Designing a minibinder against a bacterial phosphoesterase

How can a small helical protein hold a surface that mixes oily side chains with charged ones? This site on a bacterial phosphoesterase offers leucine, isoleucine and aromatic rings on a helix and neighboring strands, with acidic and basic residues close by. A binder has to cover the nonpolar parts without stranding a charge away from water. All structures and binding outcomes here come from computation, not experiment.

The target sequence is: MRIGVISDTHDNIPKIERAVELFNGEGVEMVLHAGDFISPFTAAPFERLRCKLLGVFGNNDGEKLGLRAKFKEIGEIREDYAYVELSGRRIFLTHKDGLAEPIAESGRYDVVIYGHTHVPEVRRIGETLLINPGEAGGWLKGRSTVAILDLERMQVDLKEI

The 69-residue binder starts as: QNYSFLTEEEREKFENGDKFTILGFVYQELKEGSKEKLRNFLEKAKELFEKEGDEFMVEFVELLQKKLQ

Predicted starting complex, target first:
């Protein structure tokens, strides 16, 4: 099972469109969004996904009701965190970086995904993968990235978009 | 989410945003497993909140540590 991992899209519609084309081309079966969409307008390019999206709100997601409404047919956006089991893998999804490393060190989860820092990170802590896909928006650091997570191989490919 | 390890009074005192919600979930997940892993997690969370100067969340972690004994 291959997973698209994206975060911090920050209203960059063209970059979201490129991310969706990449995810569809890679045949990902789900997209995990670590937050900071930001506006409900970001739903439009995500509508072209061939799979469902599960996200969490980030600290800049002010229009939560609008986001939930626009994403209703695309997937679900949860408050604070999401936990999901995919292909027997235990996945913890959050936005902020603070607790992400302690959570990964706990050994309870196979994958811990976070965003917020806009800096891509792929690190193994014991048997746990700690992943930040970077900033898909590319506004702050000038580099737009997403990740492809292979749950069978437990491998992460960082992709520029 | 109803965290059964907290009294209603404790929940009302500390229920505040993402840090509380995340910490509560992970505490409950680790409580079903190893007490040692839970203790280590709480110590790291406490160190994080001390470094951030978040005295409110430090107090909450200390409450959770006390419940573990």
């Amino acid at each position: 099972m291959r997973i698209g991992v994206i975060s911090d899209t920050h209203d960059n519609i063209p970059k979201i469109e490129r991310a969706v084309e990449l995810f569809n081309g890679e045949g990902v079966e789900m997209v995990l969004h670590a937050g900071d969409f930001i506006s409900p307008f970001t739903a439009a390019p995500f509508e072209r996904l061939r799979c469902k999206l599960l996200g969490v709100f980030g600290n800049n997601d002010g229009e939560k009701l609008g986001l939930r409404a626009k994403f209703k047919e695309i997937g679900e956006i949860r408050e604070d965190y999401a936990y999901v089991e995919l292909s027997g893998r235990r996945i913890f999804l959050t936005h902020k970086d603070g607790l992400a490393e302690p959570i990964a060190e706990s050994g309870r989860y196979d994958v811990v995904i976070y965003g917020h820092t806009h800096v891509p990170e792929v690190r193994r802590i014991g048997e746990t993968l700690l992943i930040n896909p970077g900033e898909a928006g590319g506004w702050l650091k000038g580099r737009s990235t997403v990740a492809i997570l292979d749950l069978e191989r437990m491998q992460v490919d960082l992709k520029e978009i | 989410q109803n965290y059964s390890f907290l009294t209603e009074e404790e929940r009302e005192k500390f229920e505040n945003g993402d840090k509380f919600t995340i910490l509560g979930f992970v505490y409950q997940e680790l409580k079903e497993g190893s007490k040692e892993k839970l203790r280590n997690f709480l110590e790291k969370a406490k160190e994080l909140f001390e470094k951030e100067g978040d005295e409110f969340m430090v107090e909450f972690v200390e409450l959770l540590q006390k419940k573990l004994q």

Each mutant is compared with its parent, the best design so far. Substitutions are always in the binder.

Does a mutant with Thr21Val, Glu29Arg and Phe49Tyr show enhanced affinity? In the binder's second helix, Thr21 hydrogen-bonds to target Asp80 and touches Tyr81, while Glu29 forms a salt bridge with target Arg108. Phe49, in the third helix, meets target Leu99. No, predicted affinity is greatly diminished, and the mutant finds no reliable docking position. Valine cannot make the hydrogen bond and arginine would face a like charge, but the effects cannot be separated.

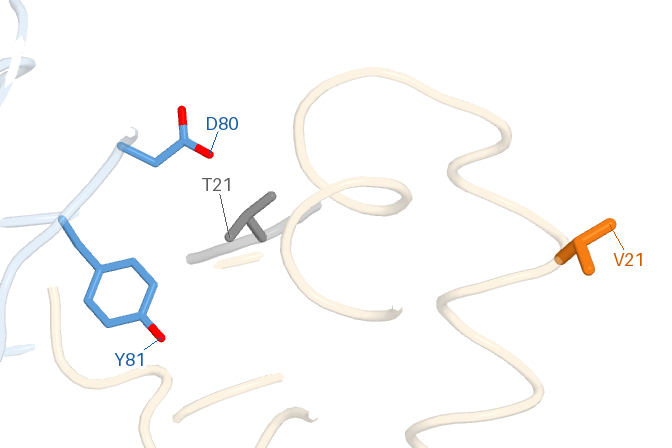
Thr21Val near target Asp80 and Tyr81, overlaid on the parent's pose, with the old side chain gray, the new one orange and target residues blue. These views use one predicted model apiece and draw its polar contacts as dashes; the text follows the consensus of the predictions, so the two can differ.

What is the binding outcome of Val26Ala? Val26, in the second helix, rests against target Phe92 and Ile103. The prediction is a large reduction, with no dependable complex. Alanine is probably too small to fill the space against these hydrophobic residues.

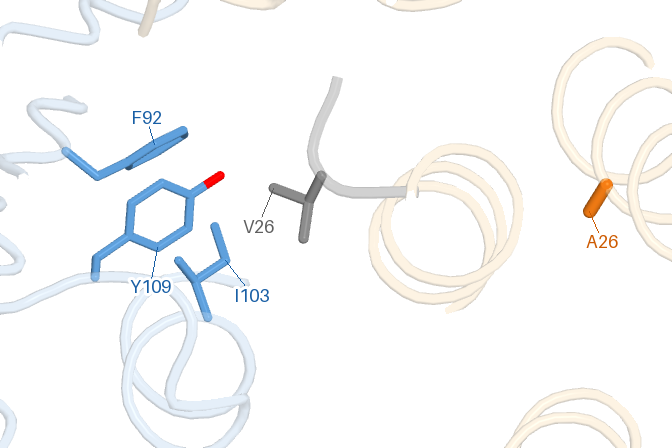
Val26Ala overlaid on the parent's pose, with target Phe92, Ile103 and Tyr109.

How does Glu29Thr change binding? Glu29 lies along target Arg108 and pairs with its charge. The substitution sharply erodes predicted binding and leaves the binder's placement uncertain. Threonine is short and neutral, so the likely cost is the salt bridge and the reach needed to make it.

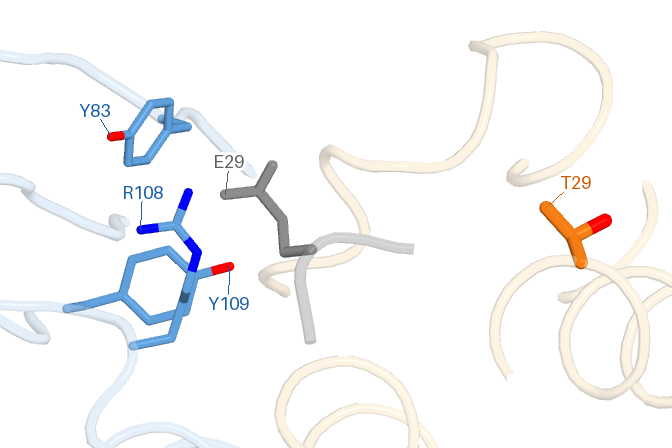
Glu29Thr overlaid on the parent's pose, with target Tyr83, Arg108 and Tyr109.

Can the Asp18Asn mutant out-bind the parent? Asp18, in the loop before the second helix, touches target Asp80 and makes a salt bridge with target Lys96. No, it is predicted to fall far short, without a convincing bound arrangement. Asparagine keeps nearly the same shape, which points to the negative charge as the feature that matters.

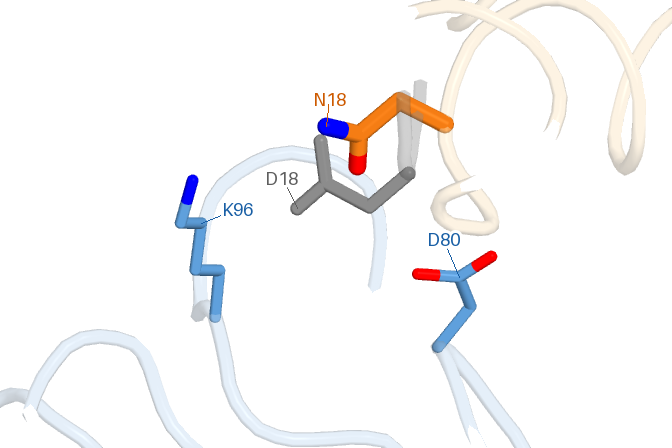
Asp18Asn overlaid on the parent's pose, with target Asp80 and Lys96.

Would Val26Leu compromise the binder's hold? The substitution adds a carbon to the side chain facing target Phe92 and Ile103. Unlikely; the modelled hold stays about the same, and valine is retained. Leucine keeps both partners and reaches target Tyr109, to which binder Glu29 gains a hydrogen bond. However, binder Ile22 loses target Asp80 and Phe92, and Glu29 no longer lies snugly along Arg108. Extra bulk seems to trade contacts without a net gain.

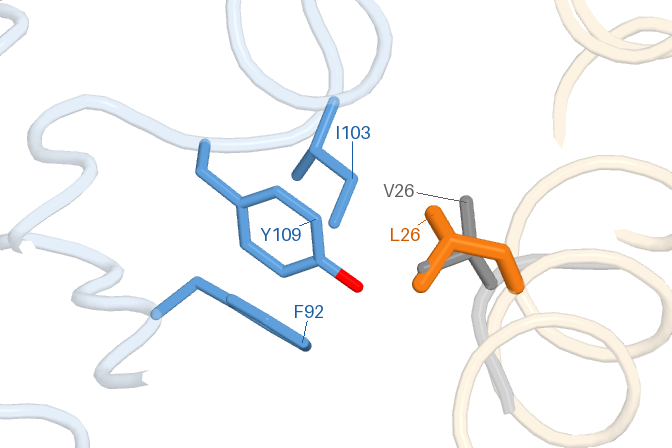
Val26Leu with target Phe92, Ile103 and Tyr109.

Should we expect Gln1Lys, Gly17Phe and Phe25Leu to leave binding intact? Gln1 has no lasting target contact, and the loop residue Gly17 only grazes target Asp80. Phe25, in the second helix, sits among target Tyr81, Tyr83, Phe92 and Tyr109. Predicted binding changes greatly for the worse, and no trustworthy complex emerges. Removing a ring from that aromatic cluster is a plausible cause, although replacing glycine could also strain the loop.

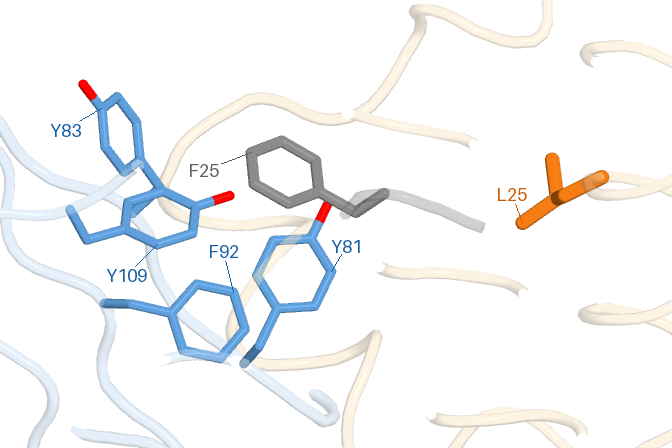
Phe25Leu overlaid on the parent's pose, with target Tyr81, Tyr83, Phe92 and Tyr109.

Do Gln1Tyr, Asp18Phe and Phe25Leu together enhance affinity? Gln1 is not a steady part of the interface, Asp18 pairs with target Lys96, and Phe25 occupies the aromatic cluster. No, computed affinity is much diminished, with the docking unresolved. Losing the charge at position 18 is already costly by itself, so this mutant cannot tell us how much Phe25Leu contributes.

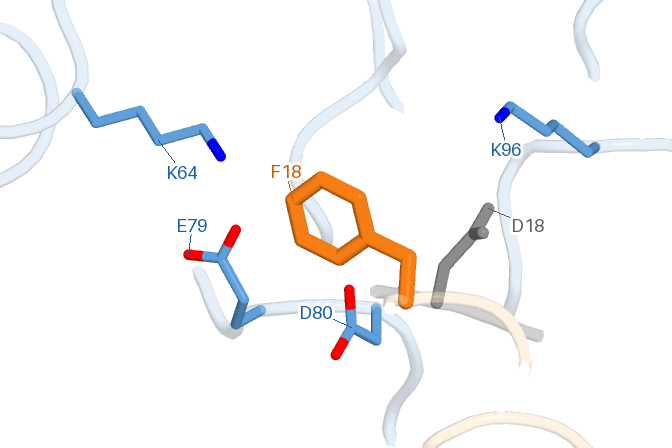
Asp18Phe overlaid on the parent's pose, with target Lys64, Glu79, Asp80 and Lys96.

What comes of combining Phe25Ile, Glu29Asp and Lys44Arg? Phe25 meets the target's rings, Glu29 its Arg108, and Lys44, in the third helix, its Pro102. A steep reduction in binding is predicted, with no settled position for the binder. Each substitution preserves charge or hydrophobicity, so shape may be the trouble: isoleucine lacks a flat face, aspartate has less reach, and arginine has a broader tip.

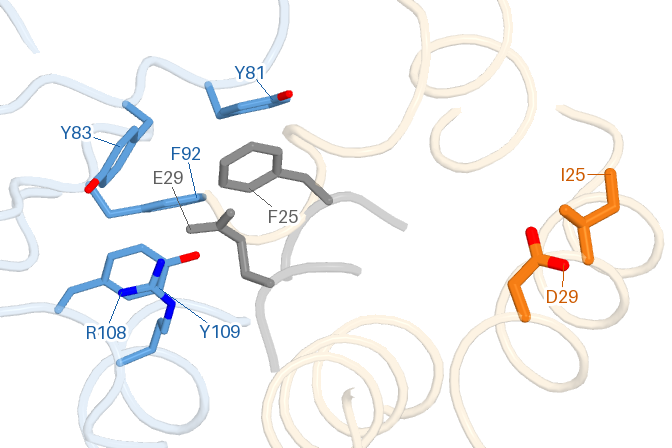
Phe25Ile and Glu29Asp overlaid on the parent's pose, with target Tyr81, Tyr83, Phe92, Arg108 and Tyr109.

How do Asp18Glu, Glu29Gln and Phe41Tyr affect binding? The two acids pair with target Lys96 and Arg108, and Phe41, in the third helix, covers target Pro102 and Ile103. Together they severely erode predicted binding, and the model cannot place the mutant with assurance. One salt bridge loses its charge, the other acid lengthens, and a hydroxyl arrives at a nonpolar contact. Any of these could contribute.

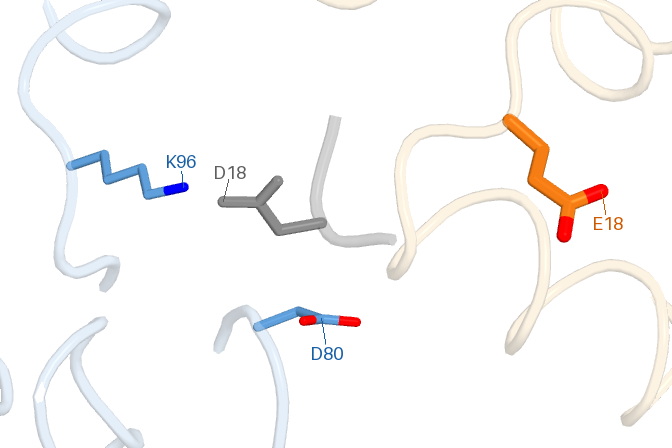
Asp18Glu overlaid on the parent's pose, with target Asp80 and Lys96.

Can the Gly33Asp mutant bind more tightly than the parent? Gly33, in the second helix, makes no consistent contact with the target. Yes, it is predicted to, and it becomes the new parent. Asp33 now lies against target Arg108. No salt bridge is evident, but another acid near this positive side chain is plausibly favorable, and replacing glycine may also steady the helix.

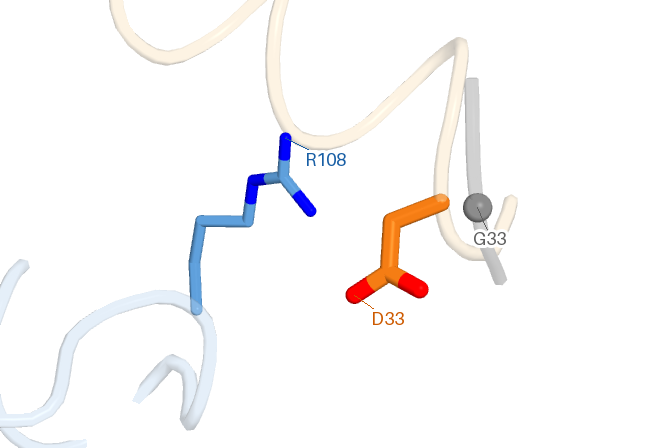
Gly33Asp with target Arg108.

Is Leu48Tyr likely to weaken the hold? Leu48, in the third helix, touches target Gly98 and Leu99. Probably not; the computed hold is about the same, and the parent is kept. Tyrosine retains the Gly98 contact but loses Leu99, while binder Ile22 slips off target Phe92. The ring appears to fit without adding anything overall.

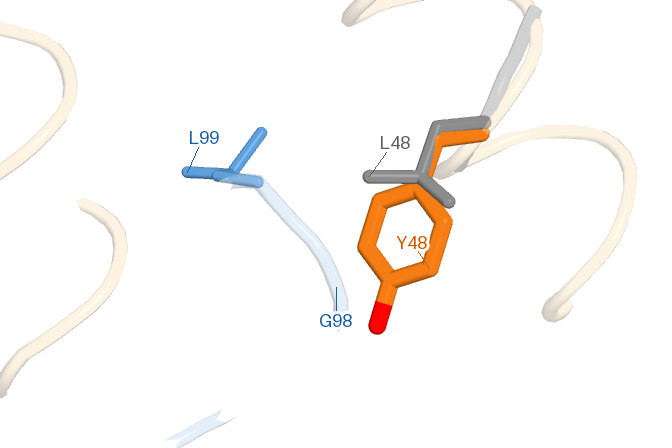
Leu48Tyr with target Gly98 and Leu99.

Will Asn16Lys, Lys19Phe and Leu48Tyr leave binding intact or change it? In the binder's loop, Asn16 has no steady partner and Lys19 just brushes target Leu99, while Leu48 meets Gly98 and Leu99. They change predicted binding for the better, and all three pass into the new parent. Phe19 spreads over target Lys96, Gly98 and Leu99, Tyr48 touches both Gly98 and Leu99, and Lys16 remains unengaged. Binder Leu23 also reaches Leu99 and Phe25 re-engages Tyr109, though Asp18 and Thr21 lose some packing around target Asp80 and Tyr81. Since Leu48Tyr alone is neutral, the new hydrophobic cover from Phe19 is a likely explanation, but no mutant isolates it.

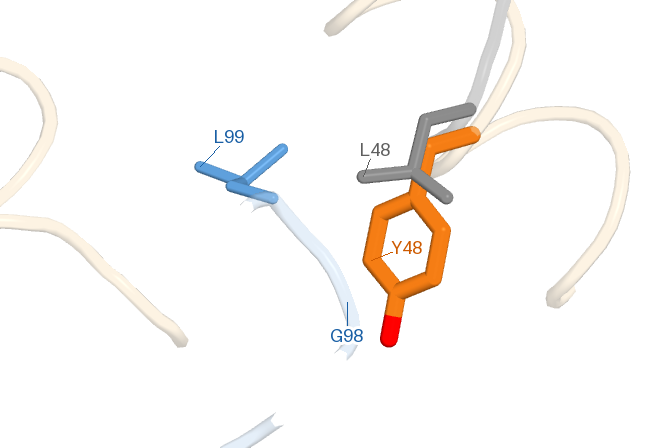
Leu48Tyr with target Gly98 and Leu99.

Is affinity enhanced by Phe19Leu, Leu23Gln and Asp33Glu? Phe19 covers target Lys96, Gly98 and Leu99, Leu23 in the second helix also meets Leu99, and Asp33 touches target Arg108. No, predicted affinity drops steeply, and no credible docking remains. A smaller residue at 19 and a polar one at 23 probably thin the cover over Leu99, though the longer acid may share responsibility.

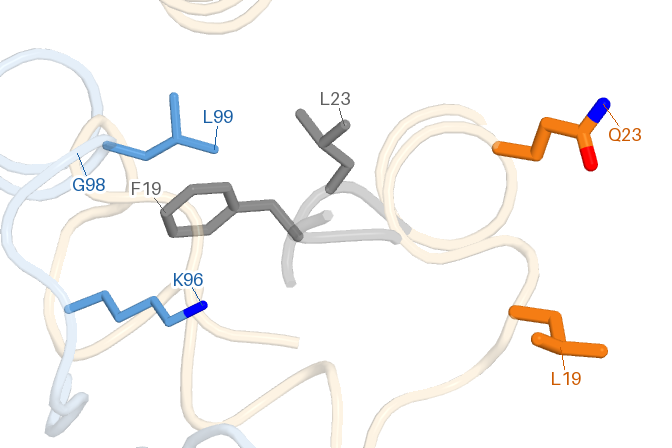
Phe19Leu and Leu23Gln overlaid on the parent's pose, with target Lys96, Gly98 and Leu99.

What does Tyr48Phe do to binding? It removes the hydroxyl from the ring lying over target Gly98 and Leu99. No meaningful shift is predicted, so tyrosine stays. Phenylalanine keeps the same contacts, suggesting that the hydroxyl contributes little.

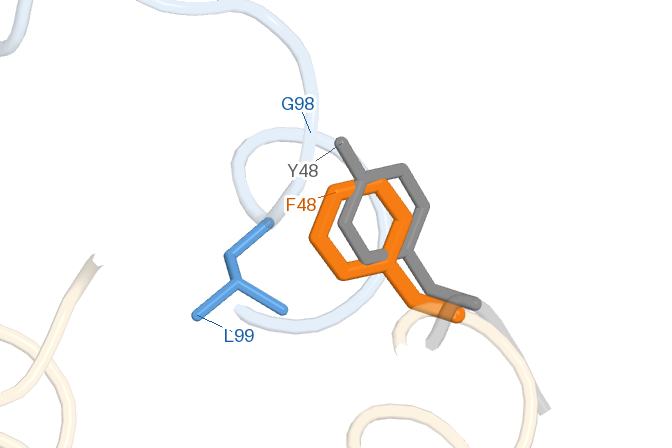
Tyr48Phe with target Gly98 and Leu99.

How does binding respond to Lys37Glu, Lys44His and Tyr48Phe? All lie in the third helix. Lys37 skims target Ser106 and Gly107, Lys44 touches target Pro102 and in this parent forms a salt bridge with Glu105, and Tyr48 covers Gly98 and Leu99. The combination erodes predicted binding. His44 keeps Pro102 but offers Glu105 only a hydrogen bond, Glu37 grazes just Ser106, and Phe48 keeps its partners. Binder Phe19 loses Gly98, and Glu29 loses a hydrogen bond that the parent makes to Tyr109. Because Tyr48Phe alone is neutral, the likelier cause is losing one or both positive charges near this acidic part of the target.

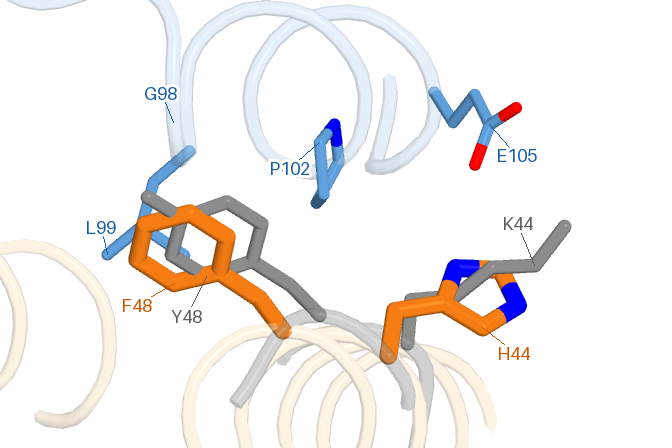
Lys44His and Tyr48Phe with target Gly98, Leu99, Pro102 and Glu105.

Can a mutant with Phe19Val, Tyr48Leu and Val58Ile out-bind the parent? Phe19 and Tyr48 share target Gly98 and Leu99, with Phe19 also reaching Lys96, whereas Val58 in the fourth helix has no regular target contact. No, it falls far short in the prediction. Val19 only grazes Leu99, Leu48 keeps both partners, and Ile58 stays unengaged. Binder Asp18 and Thr21 recover their packing around target Asp80 and Tyr81, evidently without compensating. The lost cover at position 19 is the most visible explanation, though it is not tested alone.

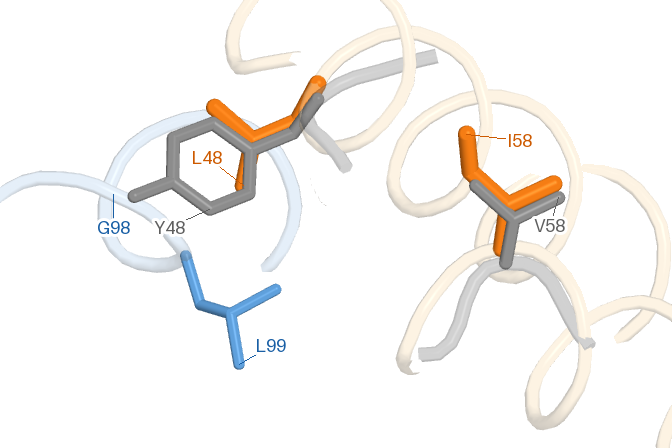
Tyr48Leu and Val58Ile with target Gly98 and Leu99.

Would Phe25Trp, Phe41Leu and Tyr48Asn compromise the hold? Phe25 sits in the target's aromatic cluster, Phe41 against its Pro102 and Ile103, and Tyr48 over its Gly98 and Leu99. Yes, the predicted hold is severely compromised, with no well-defined complex. Tryptophan may crowd the cluster, while leucine and asparagine would offer less hydrophobic surface to their patches.

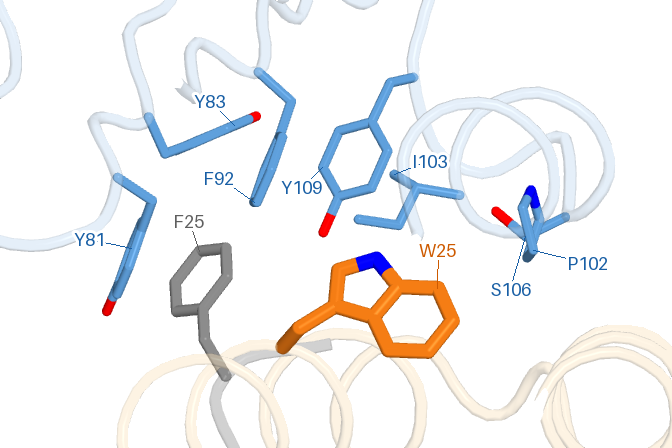
Phe25Trp overlaid on the parent's pose, with target residues including Tyr81, Tyr83, Phe92 and Tyr109.

The best design overall carries Asn16Lys, Lys19Phe, Gly33Asp and Leu48Tyr. It is predicted to bind far better than the starting design, through a confidently modelled interface.

Its sequence is: QNYSFLTEEEREKFEKGDFFTILGFVYQELKEDSKEKLRNFLEKAKEYFEKEGDEFMVEFVELLQKKLQ

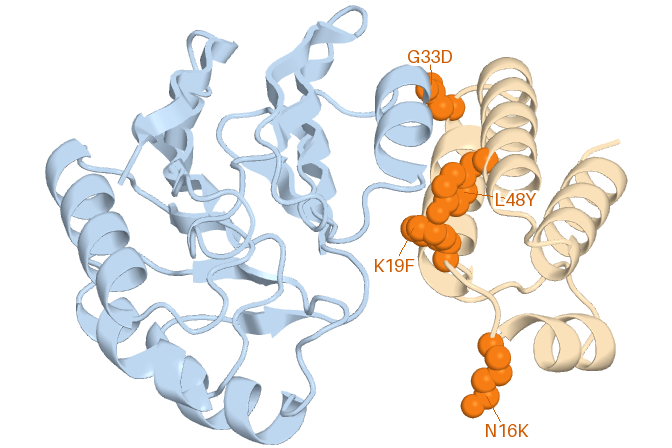
The final complex, with the target pale blue, the binder pale orange and side chains that differ from the start as orange spheres.

For this target, the predictions favor a well-filled hydrophobic center. Binder Ile22 and Phe25 meet the target's aromatic residues, Val26 fills the space by Phe92 and Ile103, and Phe41 covers Pro102 and Ile103. Position 26 accepts valine or leucine. Over target Leu99, the favored arrangement is Phe19, Leu23 and either tyrosine or phenylalanine at 48.

Around that center, the predictions favor complementary polar groups: binder Asp18 for target Lys96, Glu29 and Asp33 for Arg108, Lys44 for Glu105, and the Thr21 hydroxyl for Asp80. The clearest things to avoid are neutralizing position 18, putting a short neutral residue at 29, and shrinking 26 to alanine. Replacing Phe19, Phe25, Phe41 or Lys44 also accompanies weaker predicted binding, but always alongside other substitutions, so their individual importance is less certain.